Designing a Helical Minibinder against a Bacterial Nudix Hydrolase Domain

An arginine is the most distinctive residue of this site. It sits beside a second arginine on a short helix of the target, a bacterial Nudix hydrolase domain-containing protein, so a binder that settles here must answer concentrated positive charge. Nudix hydrolases are a widespread family of enzymes, many of which cleave nucleoside diphosphate compounds.

Target sequence: MKLDKVIRKLEEALKKPLPGKMGQGTMAPKPIDARRFSLNIPENHRKGAVLMLFYQDEEGCLVPFIKRPTYEGVHSGQIAFPGGKWELTDLNLGETALREAEEEIGVDRNKVELIGRLTDLYIPASNFMVSPFIGFTHEKPEFRPDPFEVERIITFPLSDLLDQKIRKMGSVNIDSGLKLETPYFDIDQEMVWGATAMILGEFMQLWENSRE

Starting binder sequence: SRRRARDLDHLVEIQLQLLAEILGDEDIEESVNDDERDLLRRYARALLDGDEEEAEEAFQEIVEAFGLSDEEAEEFNLLMQVLVAIDRQFGPR

The two are predicted to dock like this:
């Protein structure tokens, strides 16, 4: 799959209404149910951004993810897009996404072009609103993981990401040995679930709704 | 830390909203006393710290304090643990 074709398809898809919470909900952990848990979102919520980055490699169009480090007393490290908290020096949340991607995985932000964004996702435990951005770069990045934020970088072909065989239902272990049944993506033998999976769920619906 | 203090206060509010929905008691935030709020804060702290023994102890005290049935308790505990687990995907605490 070629990057230029991916960019054109996404640019057309992003001109239409986003799938939104319905797309996100296809990957929501059980027993989360938006109707049952209508949590209030305070106006003073924190905010941040993540970047879904597309680049071309010899093997096709790829997307980088990061595996977060594991802390003592918590379950195994989670898979996420590069990203983080908004800072006062960021002119907007797109700049947050670019700055955090540069800091966490070393991508040259000056070579990344943002083409749009997905629906904001509220993370209740930290009162945090995540804005997912879609961008691309024509140059293969020289990744430099920040060891304080990143255990490892996972690059995954878009063609494999679109394969429905990686969408599974299964158990993840969370703290106290409790098992959670959740939909997830099997990406490079990592279980990608939770907020990252919900963002991917909206992306998949965006992609599938595009005829081009 | 300062972020930790804000996270604890917010997680107490999340717990009150969940308890209100689980118990069908819309007035629970107004009726909760200081001891009950401290207990909810203790549970939130244990969850954020990953302190499984303390989380289990605080959870059982919540069950007693709010009179949760087995099903209500299981739902409350699972939802709180899931919400905290999702939070960890977005950088340092």
């Amino acid at each position: 799959m070629k990057l230029d074709k991916v960019i054109r398809k996404l640019e057309e898809a992003l001109k239409k209404p986003l799938p939104g919470k319905m797309g996100q909900g296809t990957m929501a952990p059980k027993p989360i149910d938006a109707r049952r848990f209508s949590l209030n979102i305070p106006e003073n919520h924190r905010k941040g951004a993540v970047l879904m980055l597309f680049y071309q490699d010899e093997e096709g169009c790829l997307v980088p993810f990061i595996k977060r480090p594991t802390y003592e007393g918590v379950h195994s490290g989670q898979i996420a897009f590069p990203g983080g908290k908004w800072e006062l020096t960021d002119l907007n949340l797109g700049e947050t996404a670019l700055r955090e991607a540069e800091e966490e995985i070393g991508v040259d932000r000056n070579k990344v072009e943002l083409i749009g964004r997905l629906t904001d996702l509220y993370i209740p435990a930290s009162n945090f609103m995540v804005s997912p951005f879609i961008g691309f770069t024509h140059e293969k990045p020289e990744f430099r993981p920040d060891p304080f934020e990143v255990e490892r970088i996972i690059t995954f072909p878009l063609s494999d990401l679109l394969d429905q065989k990686i969408r599974k239902m299964g158990s993840v272990n969370i703290d106290s040995g409790l098992k959670l049944e959740t939909p997830y993506f099997d990406i490079d033998q990592e279980m990608v679930w939770g907020a990252t999976a919900m963002i991917l769920g909206e992306f998949m619906q965006l992609w599938e709704n595009s005829r081009e | 830390s300062r972020r930790r203090a804000r996270d604890l206060d917010h997680l107490v509010e999340i717990q009150l909203q969940l308890l209100a929905e689980i118990l069908g008691d819309e007035d629970i935030e107004e009726s909760v006393n200081d001891d009950e709020r401290d207990l909810l804060r203790r549970y939130a702290r244990a969850l954020l710290d990953g302190d499984e023994e303390e989380a289990e102890e605080a959870f059982q005290e919540i069950v007693e304090a709010f009179g949760l049935s087995d099903e209500e308790a299981e739902e409350f505990n699972l939802l709180m643990q899931v919400l905290v687990a999702i939070d960890r995907q977005f950088g340092p605490r």

The two arginines are Arg35 and Arg36 of the target. Around them lie a proline-rich loop (Pro29 and Pro31), a greasy strand surface (Ile123, Phe128 and Val130) and a loop running from Pro124 to Ser126. The binder is a small helical protein of 93 residues that meets this surface mainly with its first and fourth helices. In the starting model, binder Glu75 forms a salt bridge with Arg36, Leu78 and Leu79 rest against Pro31, and Gln89 forms several hydrogen bonds near the end of helix 4. Every structure and every verdict below is a computer model's opinion of the interface, not a laboratory measurement.

The first step puts methionine in place of Arg6, on helix 1 of the binder. Following this substitution, the target is predicted to be bound about as well as by the parent sequence, which stays unchanged. Arg6 has no steady contact with the target, and Met6 gains only a light touch on target Asn44. The likely reason for the indifference is that the position lies at the margin of the interface.

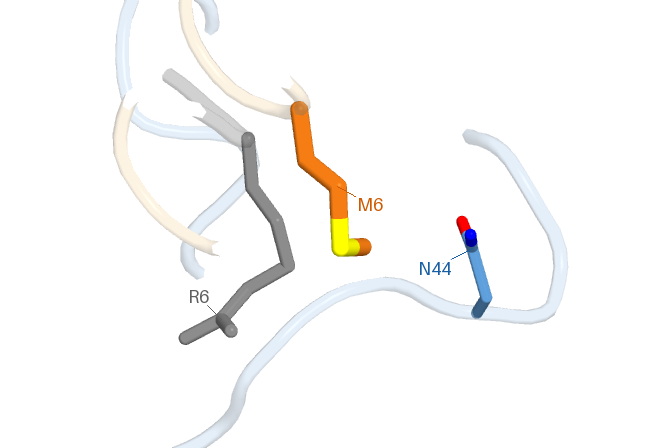
Methionine in place of binder Arg6, with the old side chain in gray, the new one in orange and target Asn44 in blue. Only one of the repeated predictions is pictured each time, with dashes for its possible hydrogen bonds; a bond that most other predictions lack is treated as absent in the text.

The second step combines isoleucine in place of Gln17, on helix 1, with methionine in place of Gln89, on helix 4. Judged against the parent sequence, this variant's predicted hold on the target is looser, and neither change is kept. The Gln17 side chain hydrogen-bonds to the backbone of target Asn40; Ile17 keeps only a contact with Leu39. The Gln89 side chain hydrogen-bonds to Gln78 and to the backbone of Trp193, Ala195 and Thr196, whereas Met89 lies against Val50, Val130, Ala195 and Ile199. Greasy side chains probably cannot replace those polar bonds, though the pair does not show which loss matters more.

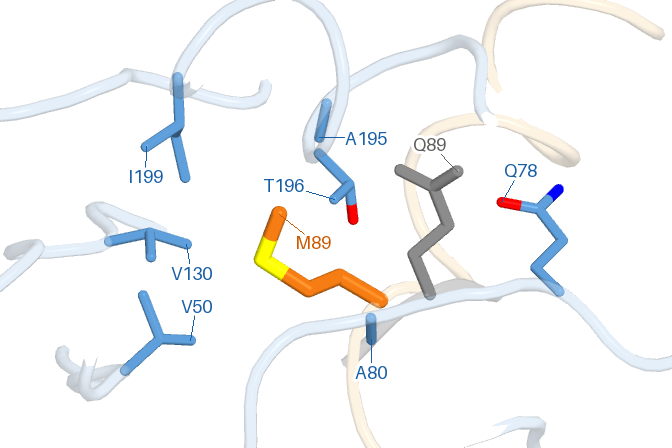
Methionine in place of binder Gln89, near target Gln78, Val130, Ala195 and Thr196.

The third step places asparagine at His10 and tryptophan at Leu11, neighbors on helix 1. Binding is evaluated for the two substitutions together, which are predicted to hurt it badly, so the parent sequence stands. His10 hydrogen-bonds to target Tyr122 and to the backbone of Pro124, and Leu11 rests against Ala125. In the variant the model settles on no reliable placement for either new residue. Tryptophan is much larger than leucine and may not fit against Ala125, but the paired test cannot assign the blame.

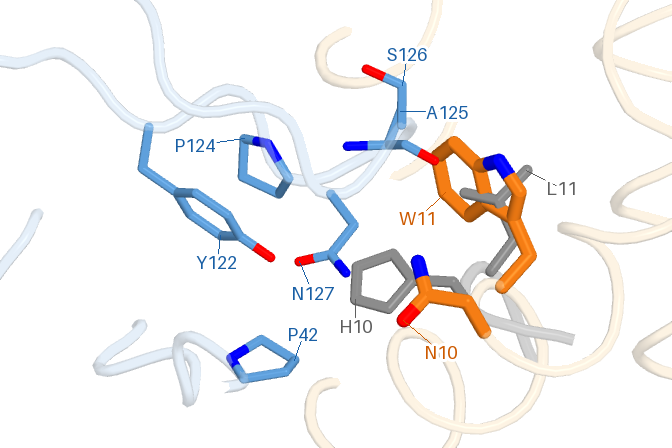
Asparagine in place of binder His10 and tryptophan in place of Leu11, laid onto the earlier design's pose near target Tyr122, Pro124, Ala125 and Asn127.

The fourth step puts tyrosine in place of Asp87, on helix 4. The outcome of this substitution for engagement of the target is a large predicted loss, and Asp87 is retained. Asp87 lies against target Ala125 and Ser126 and hydrogen-bonds to Ser126. Tyr87 has no dependable modelled position. The probable cause is size: a bulky ring takes the place of a compact acid.

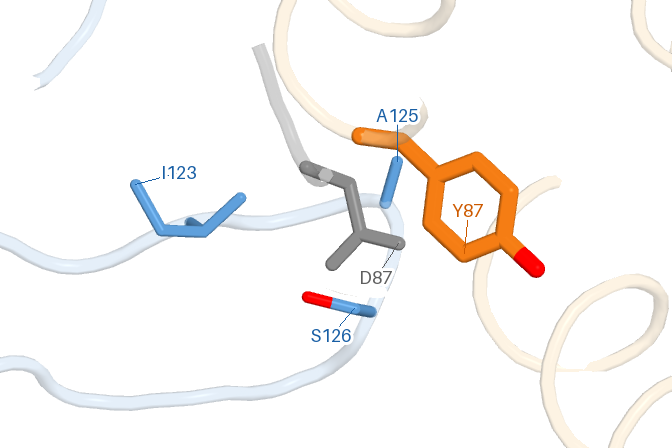
Tyrosine in place of binder Asp87, near target Ile123, Ala125 and Ser126.

The fifth step joins lysine in place of Arg3, on helix 1, to valine in place of Leu78, on helix 4. What is modelled in this case appears to leave binding to the target unaffected, and the parent sequence does not change. Lys3, like Arg3, sits near target Arg46, a meeting of like charges. Leu78 rests against Pro31 and Leu178, while the shorter Val78 only grazes Leu178 and Leu180. Both replacements preserve the character of the original side chain, charged in one case and greasy in the other, which may be why the pair is tolerated.

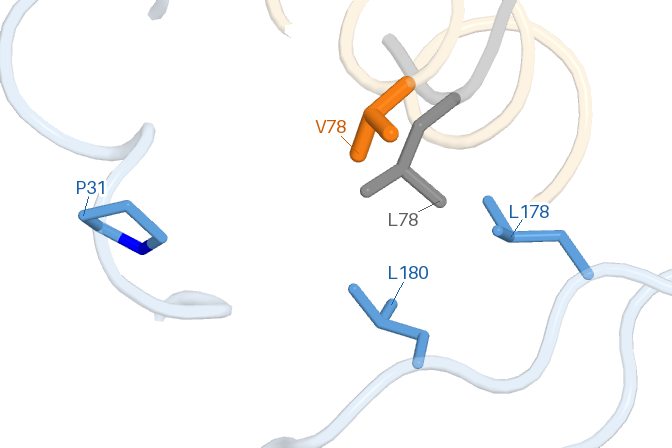
Valine in place of binder Leu78, near target Pro31, Leu178 and Leu180.

The sixth step combines tyrosine in place of Leu18, on helix 1, with glutamate in place of Leu83, on helix 4. Following these substitutions, the target is predicted to be bound better than by the parent sequence, and both are carried forward. Leu18 touches target Phe37; Tyr18 instead lies against Arg35 and Leu39. Leu83 rests on Ile32 and Pro124; Glu83 keeps the contact with Pro124 and forms a salt bridge with Arg36. An acid facing an arginine offers a plausible reason for the gain, but the two changes are not tested apart.

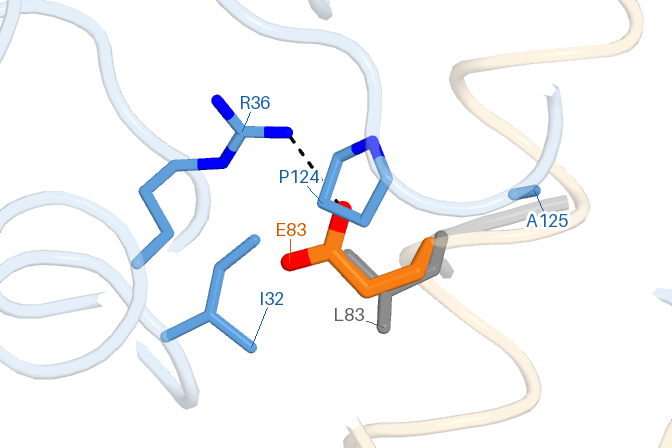
Glutamate in place of binder Leu83, near target Ile32, Arg36 and Pro124.

The seventh step returns to position 6, with leucine in place of Arg6. Judged against the new parent sequence, the variant's predicted hold on the target is neither firmer nor looser, and Arg6 stays. Neither Arg6 nor Leu6 has a steady contact with the target. As with methionine, the simplest inference is that this position lies too far out for its side chain to count.

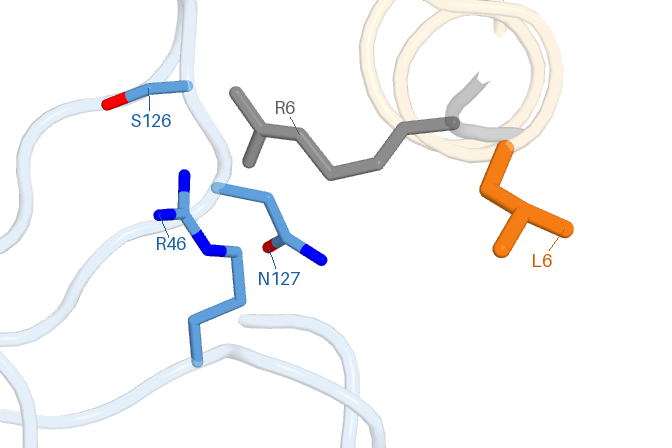
Leucine in place of binder Arg6, with target Arg46, Ser126 and Asn127 nearby.

The eighth step pairs aspartate in place of Glu52, on helix 3, with phenylalanine in place of Asp87. Binding is evaluated for the double variant, and the prediction is that the changes hurt it severely; neither is adopted. Glu52 makes only light contact with target Asp175 and Ser176, while Asp87 touches Ile123 and Ala125 and hydrogen-bonds to Ser126. Neither replacement is placed with confidence. Tyrosine alone at position 87 fares just as poorly, so a large ring there is the likelier culprit, though Asp52 is never tested separately.

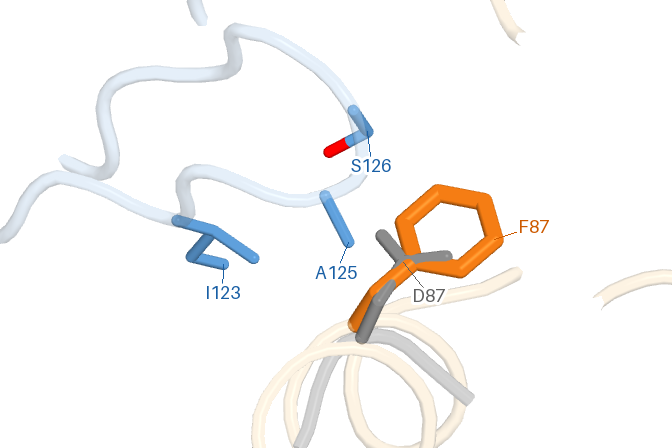
Phenylalanine in place of binder Asp87, near target Ile123, Ala125 and Ser126.

The ninth step puts histidine in place of Arg3 and asparagine in place of His10, both on helix 1. The outcome of this pair for engagement of the target is, by prediction, no real change, and the parent sequence is kept. Position 3 has no steady contact before or after. The His10 side chain hydrogen-bonds to the backbone of Pro124 and Ala125; Asn10 loses those bonds but still touches Pro42 and Asn127. Elsewhere, binder Asp7 regains a salt bridge with Arg46, which may offset the loss. Asn10 being tolerated here shifts suspicion for the third step toward Trp11, without proving it, since the parent sequence has since changed.

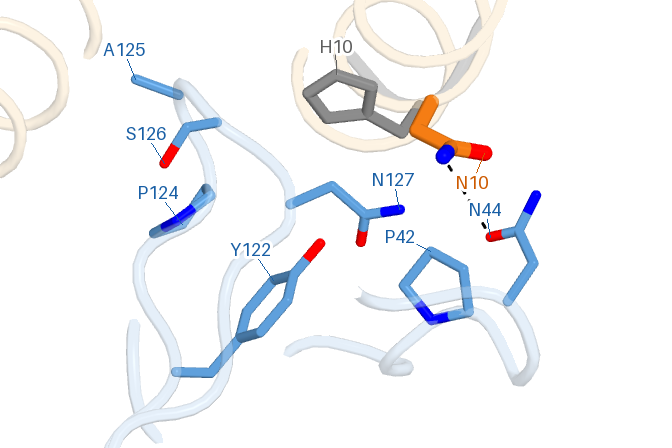
Asparagine in place of binder His10, near target Pro42, Pro124, Ala125 and Asn127.

The tenth step puts methionine in place of Phe90, near the end of helix 4. What is modelled in this case appears to enhance binding to the target, and Met90 joins the parent sequence. Phe90 rests against Ile123 and Ala195, whereas Met90 makes only light contact with Arg68, Val130 and Ala195. The listed contacts do not explain the predicted gain; they show only that a flexible greasy side chain is acceptable here.

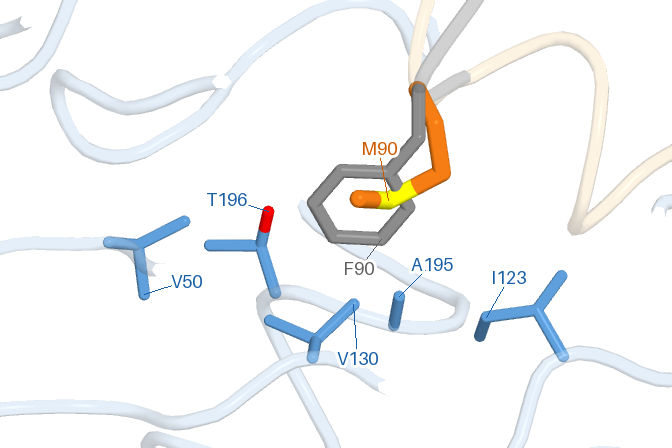
Methionine in place of binder Phe90, near target Ile123, Val130 and Ala195.

The eleventh step puts methionine in place of Ile86, also on helix 4. Following this substitution, the target is predicted to be bound far worse than by the parent sequence, and Ile86 is restored. Ile86 rests against target Pro29, and Met86 touches Pro29, Gly194 and Ala195. The new residue thus has more neighbors than the old, and the contacts leave the size of the loss unexplained.

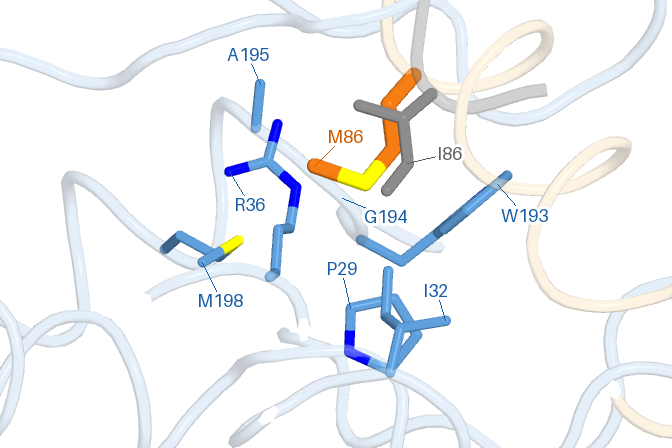
Methionine in place of binder Ile86, near target Pro29, Gly194 and Ala195.

The twelfth step puts tyrosine in place of Arg88, on helix 4. Judged against the parent sequence, the variant's predicted hold on the target is looser, and Arg88 remains. Arg88 forms a salt bridge with target Asp175. Tyr88 only brushes Tyr71 and Glu72. The loss of a positive charge opposite an acid is the probable reason.

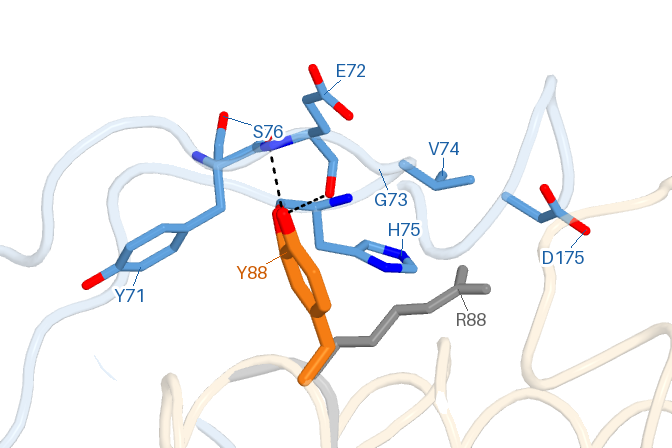
Tyrosine in place of binder Arg88, near target Tyr71, Glu72 and Asp175.

The thirteenth step puts glutamine in place of Glu21, near the end of helix 1. Binding is evaluated for this substitution, which is predicted to help, and Gln21 is carried forward. Glu21 lies against target Arg35. Gln21 keeps that contact, and its side chain hydrogen-bonds to the backbone of Arg35, while its own backbone also bonds to Arg35. The added hydrogen bonding is a reasonable explanation.

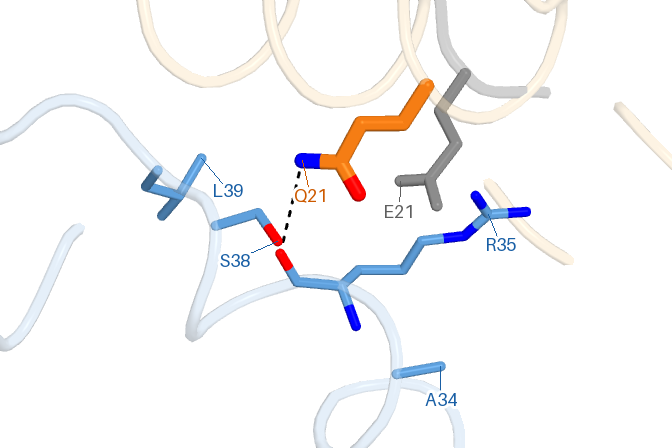
Glutamine in place of binder Glu21, near target Ala34, Arg35, Ser38 and Leu39.

The fourteenth step tries methionine in place of Arg6 again, now in the altered parent sequence. The outcome of this substitution for engagement of the target is predicted to be no change, and Arg6 stays. Arg6 still lacks a steady contact, and Met6 merely skims Arg46. The position again appears peripheral.

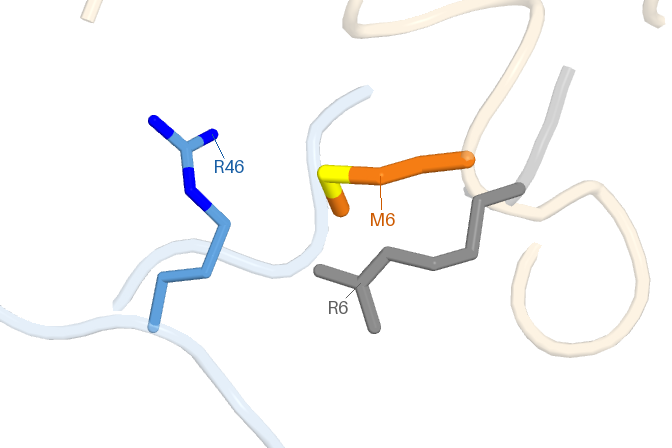
Methionine in place of binder Arg6 in the later parent sequence, near target Arg46.

The fifteenth step puts serine in place of Asp7, on helix 1. What is modelled in this case appears to leave binding to the target unaffected, and Asp7 is kept. Neither residue has a steady contact with the target in these models, which would account for the result.

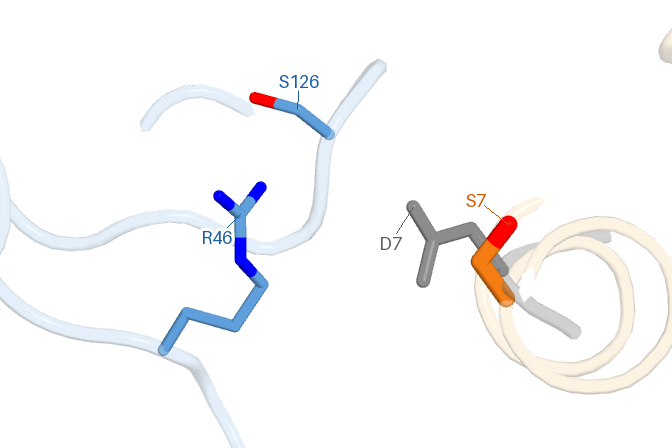
Serine in place of binder Asp7, with target Arg46 and Ser126 nearby.

The best design overall is therefore the parent sequence left by the thirteenth step. It carries four substitutions, Tyr18, Gln21, Glu83 and Met90, and is predicted to bind far better than the starting design.

Final binder sequence: SRRRARDLDHLVEIQLQYLAQILGDEDIEESVNDDERDLLRRYARALLDGDEEEAEEAFQEIVEAFGLSDEEAEEFNLLMQVEVAIDRQMGPR

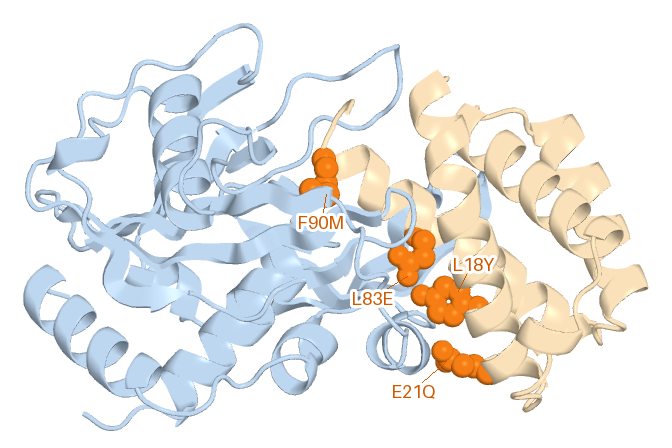
The whole final complex, target in pale blue and binder in pale orange, with the side chains that differ from the start as orange spheres.

What this target wants, as far as the predictions show, is a binder whose first and fourth helices match charge, grease and hydrogen bonds to distinct patches. Opposite Arg35 and Arg36 they favor acids: in the final model Glu75 pairs with Arg35 and Glu83 with Arg36, though Glu83 is tested only alongside Tyr18. Arg88 suits Asp175, and its positive charge seems worth keeping. Gln21 is favored beside Arg35, and the polar side chains of Gln17 and Gln89 appear useful where they reach the target's backbone, although those two are replaced only together.

Against the proline-rich loop, greasy side chains at positions 78, 79, 82 and 86 fit the surface. Shape matters unevenly: valine is tolerated at 78 in a paired test, while methionine is strongly disfavored at 86 yet favored at 90. Position 87 calls for the compact, polar aspartate beside Ser126, and large aromatic rings there are best avoided. Tryptophan at position 11 is also suspect, though less certainly. Positions 3, 6 and 7 tolerate the changes tried, so the predictions favor spending design effort elsewhere.